# A minibinder against a PepSY-like protein from Chitinophaga

The starting design, a 64-residue minibinder, lays its first helix across the strands of its target, a PepSY-like beta-lactamase inhibitor from Chitinophaga. Its second helix, short strand and tail meet the target's C-terminal segment.

Target: MKKHLRLPRFTKRILPLALLATFWMTKAMAAPDERLLSQFNHAFPGAEYIRWTEDQGFDIVSFTWNDTPCRIWYDKDGVLVYSLRYRQESELPLKVQLAINRKYNEKHVEGFVELTNRSGITYEVMLSDDKKYFMISATAYGDVSLKYTLRKQE

Starting binder: EKKMSEKEVSKLIWQIFQIFTALKAAVAVAESKSGSSASEIIESTLDSIEKIIFKYLGDYAEPD

The predicted pose of the binder on its target:
Amino acid sequence: MKKHLRLPRFTKRILPLALLATFWMTKAMAAPDERLLSQFNHAFPGAEYIRWTEDQGFDIVSFTWNDTPCRIWYDKDGVLVYSLRYRQESELPLKVQLAINRKYNEKHVEGFVELTNRSGITYEVMLSDDKKYFMISATAYGDVSLKYTLRKQE
Amino acid sequence: EKKMSEKEVSKLIWQIFQIFTALKAAVAVAESKSGSSASEIIESTLDSIEKIIFKYLGDYAEPD
Repeated sequence: MKKHLRLPRFTKRILPLALLATFWMTKAMAAPDERLLSQFNHAFPGAEYIRWTEDQGFDIVSFTWNDTPCRIWYDKDGVLVYSLRYRQESELPLKVQLAINRKYNEKHVEGFVELTNRSGITYEVMLSDDKKYFMISATAYGDVSLKYTLRKQE
Repeated sequence: EKKMSEKEVSKLIWQIFQIFTALKAAVAVAESKSGSSASEIIESTLDSIEKIIFKYLGDYAEPD
């Protein structure tokens, strides 16, 4: 014998639950697929503080890997199209460091952002001396250009 | 109010610089879908905001 369920006003109680379920389904559909997650976890073992978002058709991951903050943009096919790495007092490639030294003799490297895209790698570098900060842009080929300077006070 | 040390100022400048570098990178990625003219306006606006922040830090460092 089937048990009879009395359902007066179930519409009032079901509607809020349906809205919550729709909300959860929407969030689940916005998450990166398992294929991309597997690819990421293989590429960056031990990554910490992982946060995924979606924007303008890109899946974007922010994370820390080997104590270095990173952000990657993946397109709809899971291809890396842009990446950032925030490096402070880390190794600039020797060619880039030599090119910087030719224009900015004896400046301290405070840090740099490594930007990778389809055109290649660029470095956005903060240098300093006793009097100024220098914000520069450098290519992997050693082209160096000044963006701006700040005068130190005192 | 106490002044920040030179190391603290350098760290703050670095944090501001890297934030705006990341914002400009995000704009460059978005440009791959919309168009170069919109990207230029947004990047110019970000440059202006960055300079304004540095002017507020004028007791420690200021634009040339």

Binder residues I13, W14 and F17 gather around the target's M126, while V29 rests against the target's F58, W73 and Y82. All structures and binding effects described here, however plausible, are computed rather than measured. Replacements are always in the binder, and each design is compared with its parent, the best design so far.

## The first helix and its neighbors

The first design combines A22D and D59A. In the parent, A22 lies against the target's Y86 and D59 only grazes its Q153. Probably, the pair leaves the binder binding more tightly, and both are carried forward. The binder shifts, with D22 forming a salt bridge to the target's R71 and hydrogen bonding to its Y86, while A59 settles against its Y133 and L150. Either the charge pairing or the new nonpolar contact could account for the gain.

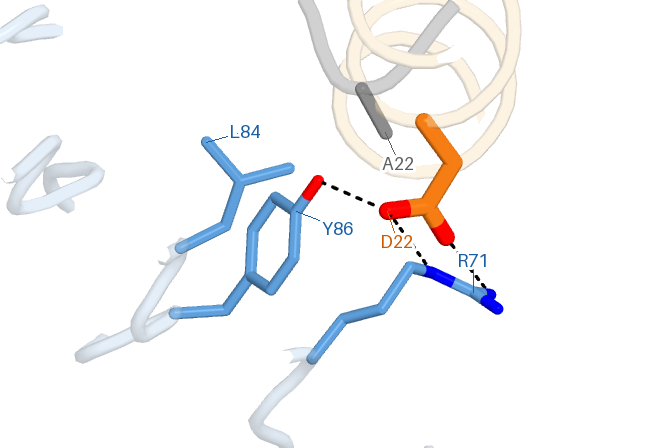
A22D beside the target's R71, L84 and Y86, with the old side chain gray, the new one orange and target residues blue. In every panel, a dashed line is a polar contact in that particular model; the description keeps to bonds found in a majority of the models.

T21N replaces a helix residue that touches the target's Y86. Under T21N, predicted binding is much worse. Asparagine keeps that contact, so the contacts explain little; the site may prefer threonine's methyl group to a polar amide.

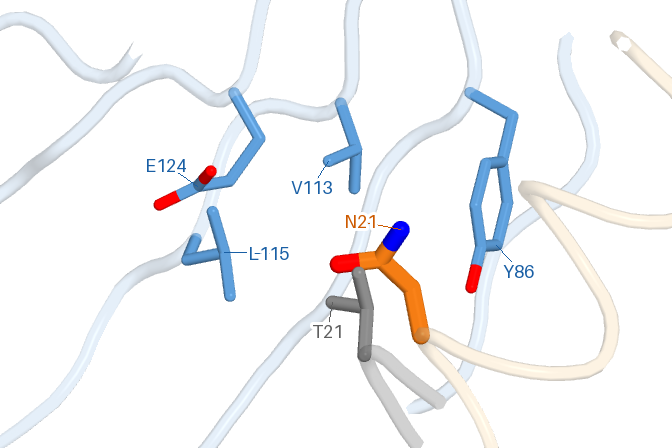
T21N with the target's Y86, V113, L115 and E124.

K33H and E50D alter both helices, where K33 leans on the target's F58 and E50 skims its Y148. In the prediction, the pair seems to diminish affinity sharply. No reliable binding arrangement emerges, and neither replacement can be singled out.

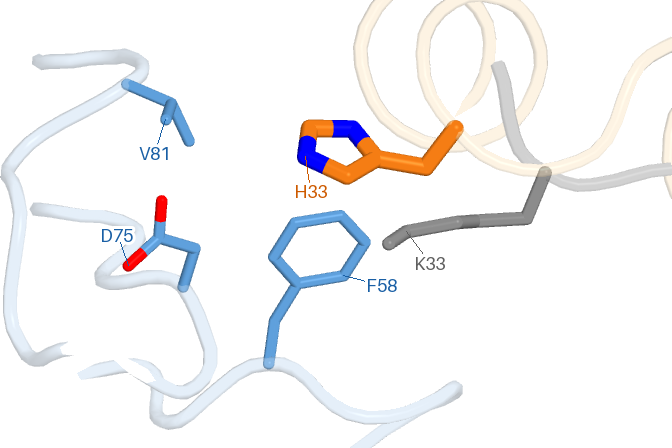
K33H with the target's F58, D75 and V81.

## The strand, the tail and nearby helix positions

The next design carries F54Q and Y60Q. F54 contacts the target's L150, and Y60 pairs its backbone with the target's R151 while lying against R151 and Q153. With these replacements, computed binding comes out far weaker than for the parent. The binder's placement becomes uncertain, perhaps because flexible amides cannot supply the packing of one or both rings.

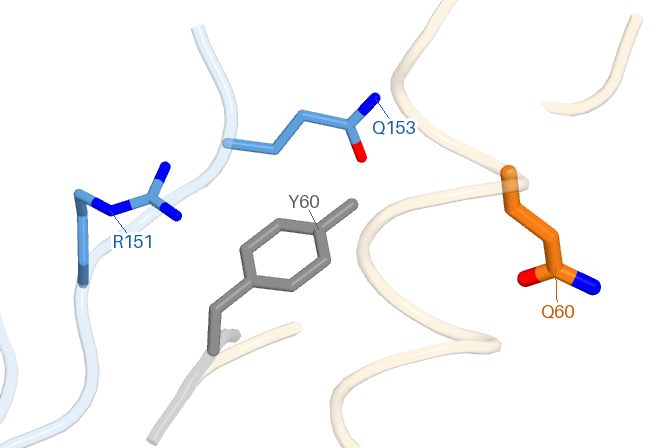
Y60Q, laid onto the earlier design's pose, with the target's R151 and Q153.

E62Q neutralizes a tail residue that forms a salt bridge with the target's K132 and hydrogen bonds with its T149. The variant is predicted to be much less able to bind. The pose moves, and Q62 bonds to the target's R151 and Q153 instead. The negative charge may be what holds the tail in register.

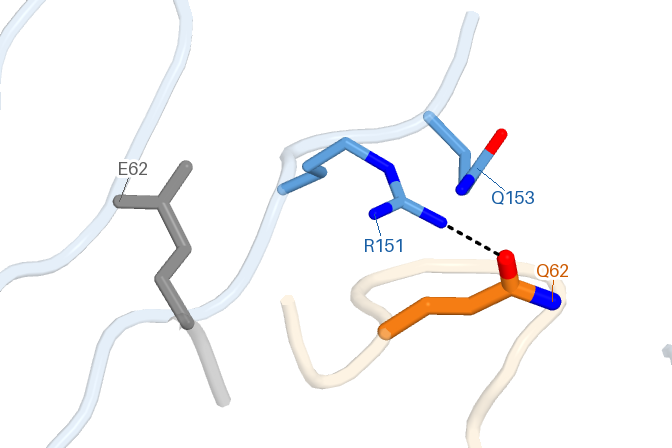
E62Q with the target's R151 and Q153, the old binder laid onto the new pose.

G58D and E62F change that same glutamate and a loop glycine whose backbone bonds to the target's Q153. Probably, they leave the binder binding far less tightly. The model finds no dependable pose. Losing the acid is a plausible cause, though losing glycine's flexibility may also matter.

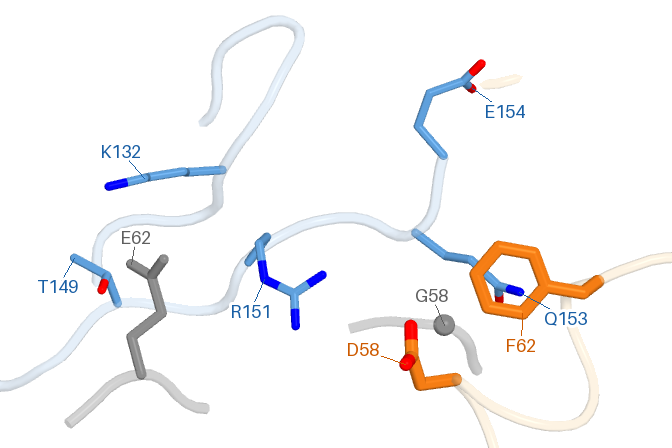
E62F and G58D, laid onto the earlier design's pose, with the target's K132, T149, R151 and Q153.

F17R and A59D introduce charges where F17 lightly touches the target's V113, E124 and Y148, and A59 meets its Y133 and L150. Under this pair, modelled binding is far worse. The complex cannot be placed with confidence. Both sites have nonpolar neighbors that may disfavor a charge, although the starting design does accommodate D59.

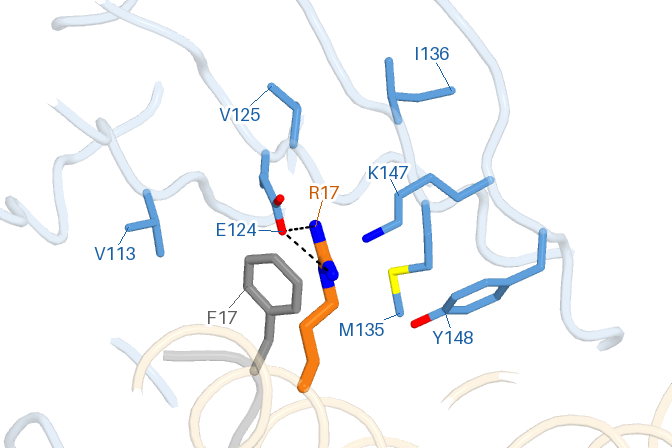
F17R among the target's V113, E124, M135 and Y148.

## Both ends of the interface

A26N enlarges a first-helix residue that just reaches the target's W73. The replacement seems to enhance predicted affinity, and this design becomes the parent. N26 is only loosely in touch with the target's R71 and W73, while binder A28 gains contact with its Y82. An amide may suit this partly polar patch, but the contacts offer no firm explanation.

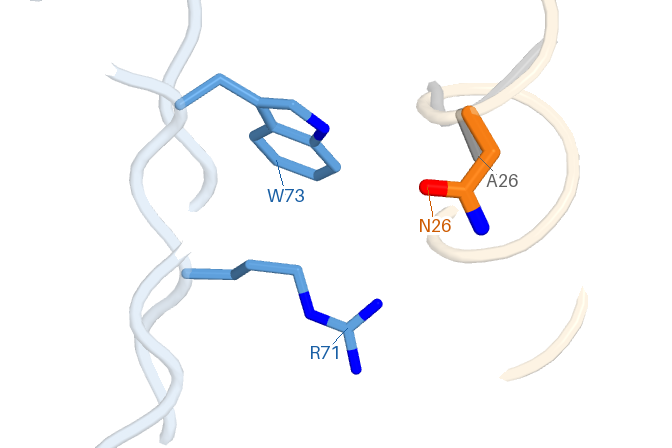
A26N near the target's R71 and W73.

Y60M removes the ring lying along the target's R151 and Q153, together with a hydrogen bond to Q153. With Y60M, computed binding comes out far weaker than for the parent. The binder shifts, M60 hardly reaches either residue, and the backbone bonds from positions 58 and 60 disappear. A flat ring may be needed to steady the strand pairing.

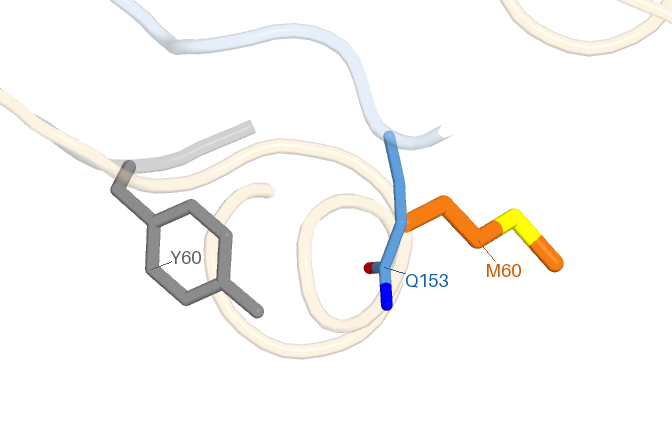
Y60M near the target's Q153, the old binder laid onto the new pose.

K33S shortens a lysine that touches the target's F58 and hydrogen bonds to the backbone of its Q56. The variant is expected to bind about as well as the parent, which is retained. Serine keeps the F58 contact without the hydrogen bond, suggesting that the bond and the positive charge are dispensable.

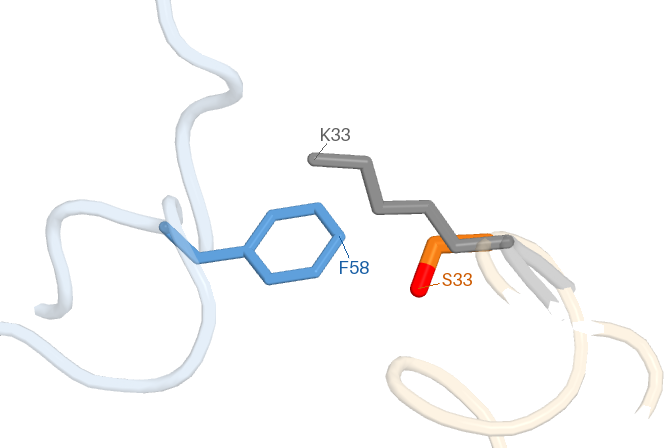
K33S beside the target's F58, the old binder laid onto the new pose.

Y60F removes only the hydroxyl from the tyrosine facing the target's R151 and Q153. Probably, it leaves the binder binding about as tightly, and the parent stays. The phenylalanine preserves the packing and backbone pairing but loses the hydrogen bond to Q153. Set beside methionine, this points to the ring as the useful feature.

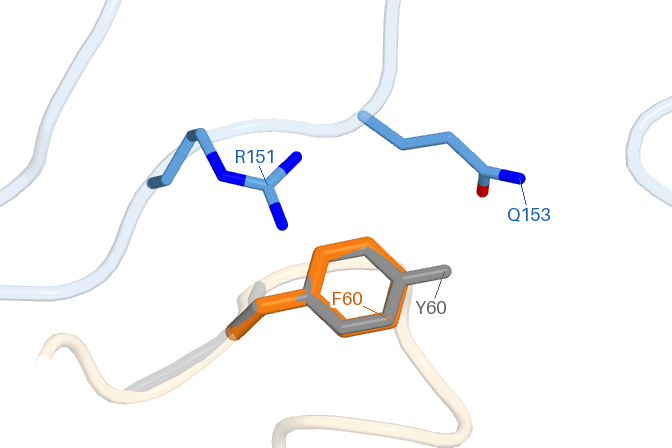
Y60F with the target's R151 and Q153, the old binder laid onto the new pose.

E6L replaces the glutamate that forms a salt bridge with the target's K152. Under E6L, predicted binding is much worse. Leucine still touches the lysine but cannot pair with its charge, and binder A59 loses the target's Y133 and L150. The salt bridge may anchor this end of the helix.

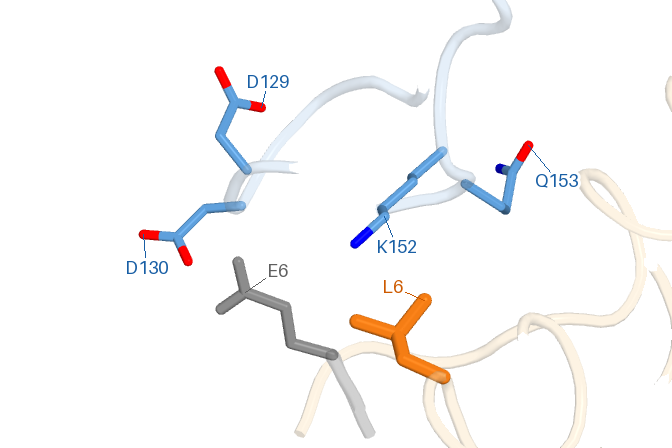
E6L with the target's D129, D130 and K152.

N26S and E62K come together, shortening the amide near the target's R71 and W73 and reversing the charge paired with its K132. In the model, they seem to diminish affinity greatly. S26 only brushes W73, while K62 loses the salt bridge and sits near the target's positive R151. Repulsion would fit the other results at position 62, though N26S may contribute.

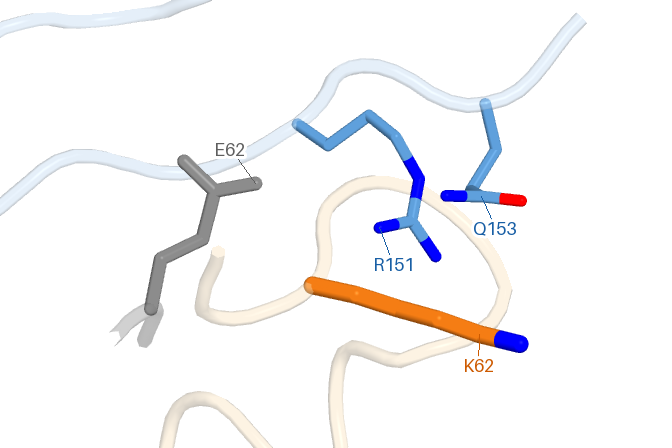
E62K with the target's R151 and Q153, the old binder laid onto the new pose.

F54M and G58Y change the ring against the target's L150 and the glycine bonded to its Q153. With both, computed binding comes out far weaker than for the parent. M54 still meets L150, whereas Y58 touches Q153 without the backbone bond. The loop may need glycine, but the two effects cannot be separated.

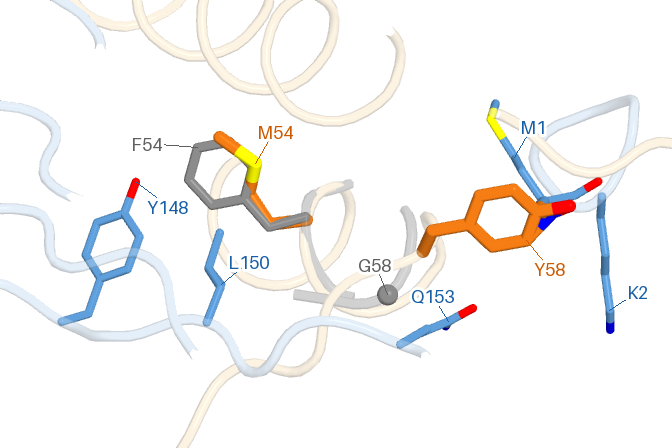
G58Y and F54M with the target's Y148, L150 and Q153, the old binder laid onto the new pose.

## Along the first helix

S10K lengthens a serine that rests on the target's Y133 and hydrogen bonds to it. The variant is predicted to be far less able to bind. K10 gains a salt bridge with the target's E110 but loses the hydrogen bond, and contacts from binder D22, G58 and A59 fall away. The long side chain may unsettle the surrounding fit.

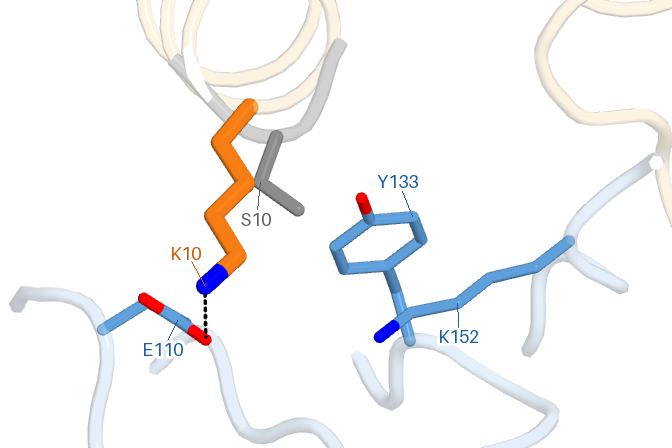
S10K with the target's E110, Y133 and K152.

A30V adds bulk where alanine scarcely meets the target's Q56. Probably, it leaves the binder binding more tightly, and it is carried forward. V30 lies against the target's D55, Q56 and F58, while binder N26 gains a hydrogen bond to D55. Valine appears to fill spare room at the edge of the aromatic patch.

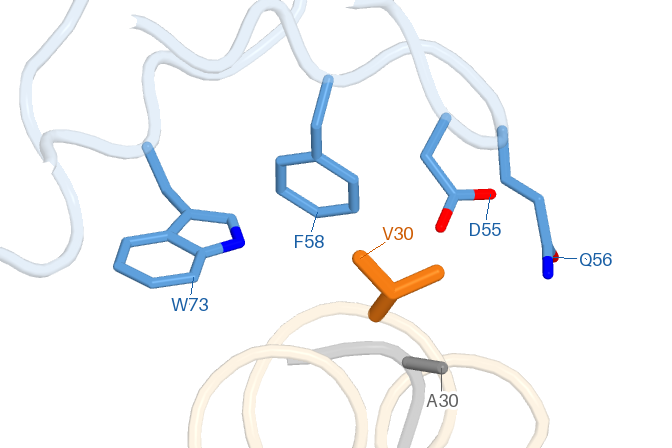
A30V with the target's D55, Q56, F58 and W73.

S10K is then made in the V30 parent, again replacing the serine bonded to the target's Y133. Under S10K, predicted binding is much worse here too. The salt bridge to the target's E110 reappears, but the binder shifts, and both N26 and V30 lose the target's D55. A new ion pair apparently cannot repay the disturbance elsewhere.

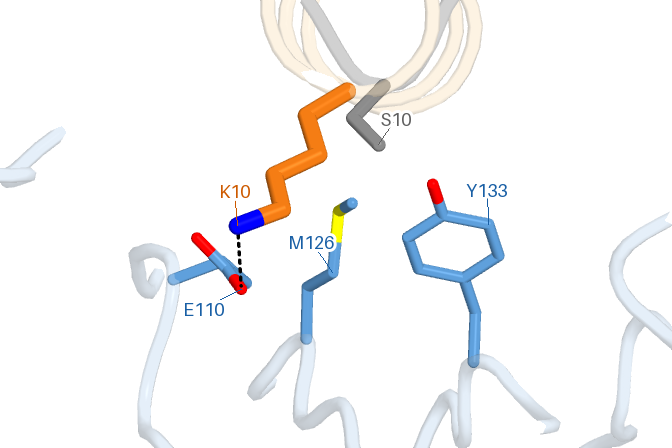
S10K with the target's E110, M126 and Y133, the old binder laid onto the new pose.

## What the target asks of a binder

The best design carries A22D, A26N, A30V and D59A. It has a confidently modelled interface and is predicted to bind far better than the starting design.

Final binder: EKKMSEKEVSKLIWQIFQIFTDLKANVAVVESKSGSSASEIIESTLDSIEKIIFKYLGAYAEPD

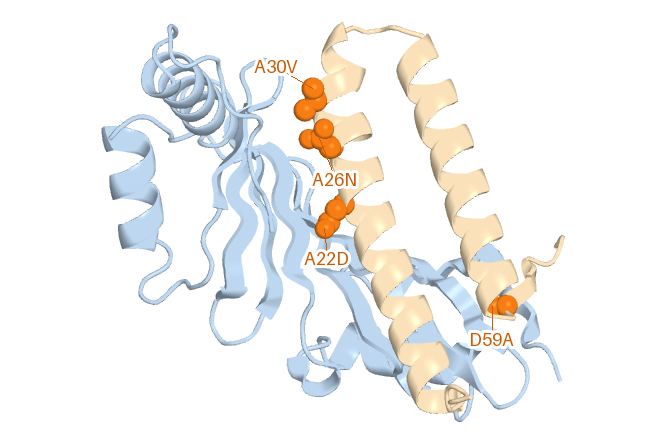
The final complex, with the target pale blue, the binder pale orange and side chains that differ from the start as orange spheres.

Along the first helix, the predictions favor an acid at position 6 for the target's K152, serine at 10 for its Y133, and threonine over asparagine at 21. Further on, they favor asparagine at 26 near the target's D55 and W73, and valine at 30 against its F58. Aspartate at 22, facing the target's R71, and alanine at 59 are supported as a pair. Binder I13, W14, F17, A25 and V29 supply the modelled hydrophobic core, though none is varied alone, and position 33 tolerates serine.

Beside the target's C-terminal strand, the predictions favor an aromatic ring at binder position 60 and glutamate at 62 for the target's K132. Keeping F54 and G58 is prudent, on evidence from paired replacements only. The changes to avoid are removing the acids at 6 or 62, giving up the ring at 60, and placing lysine at 10, even though it offers a salt bridge.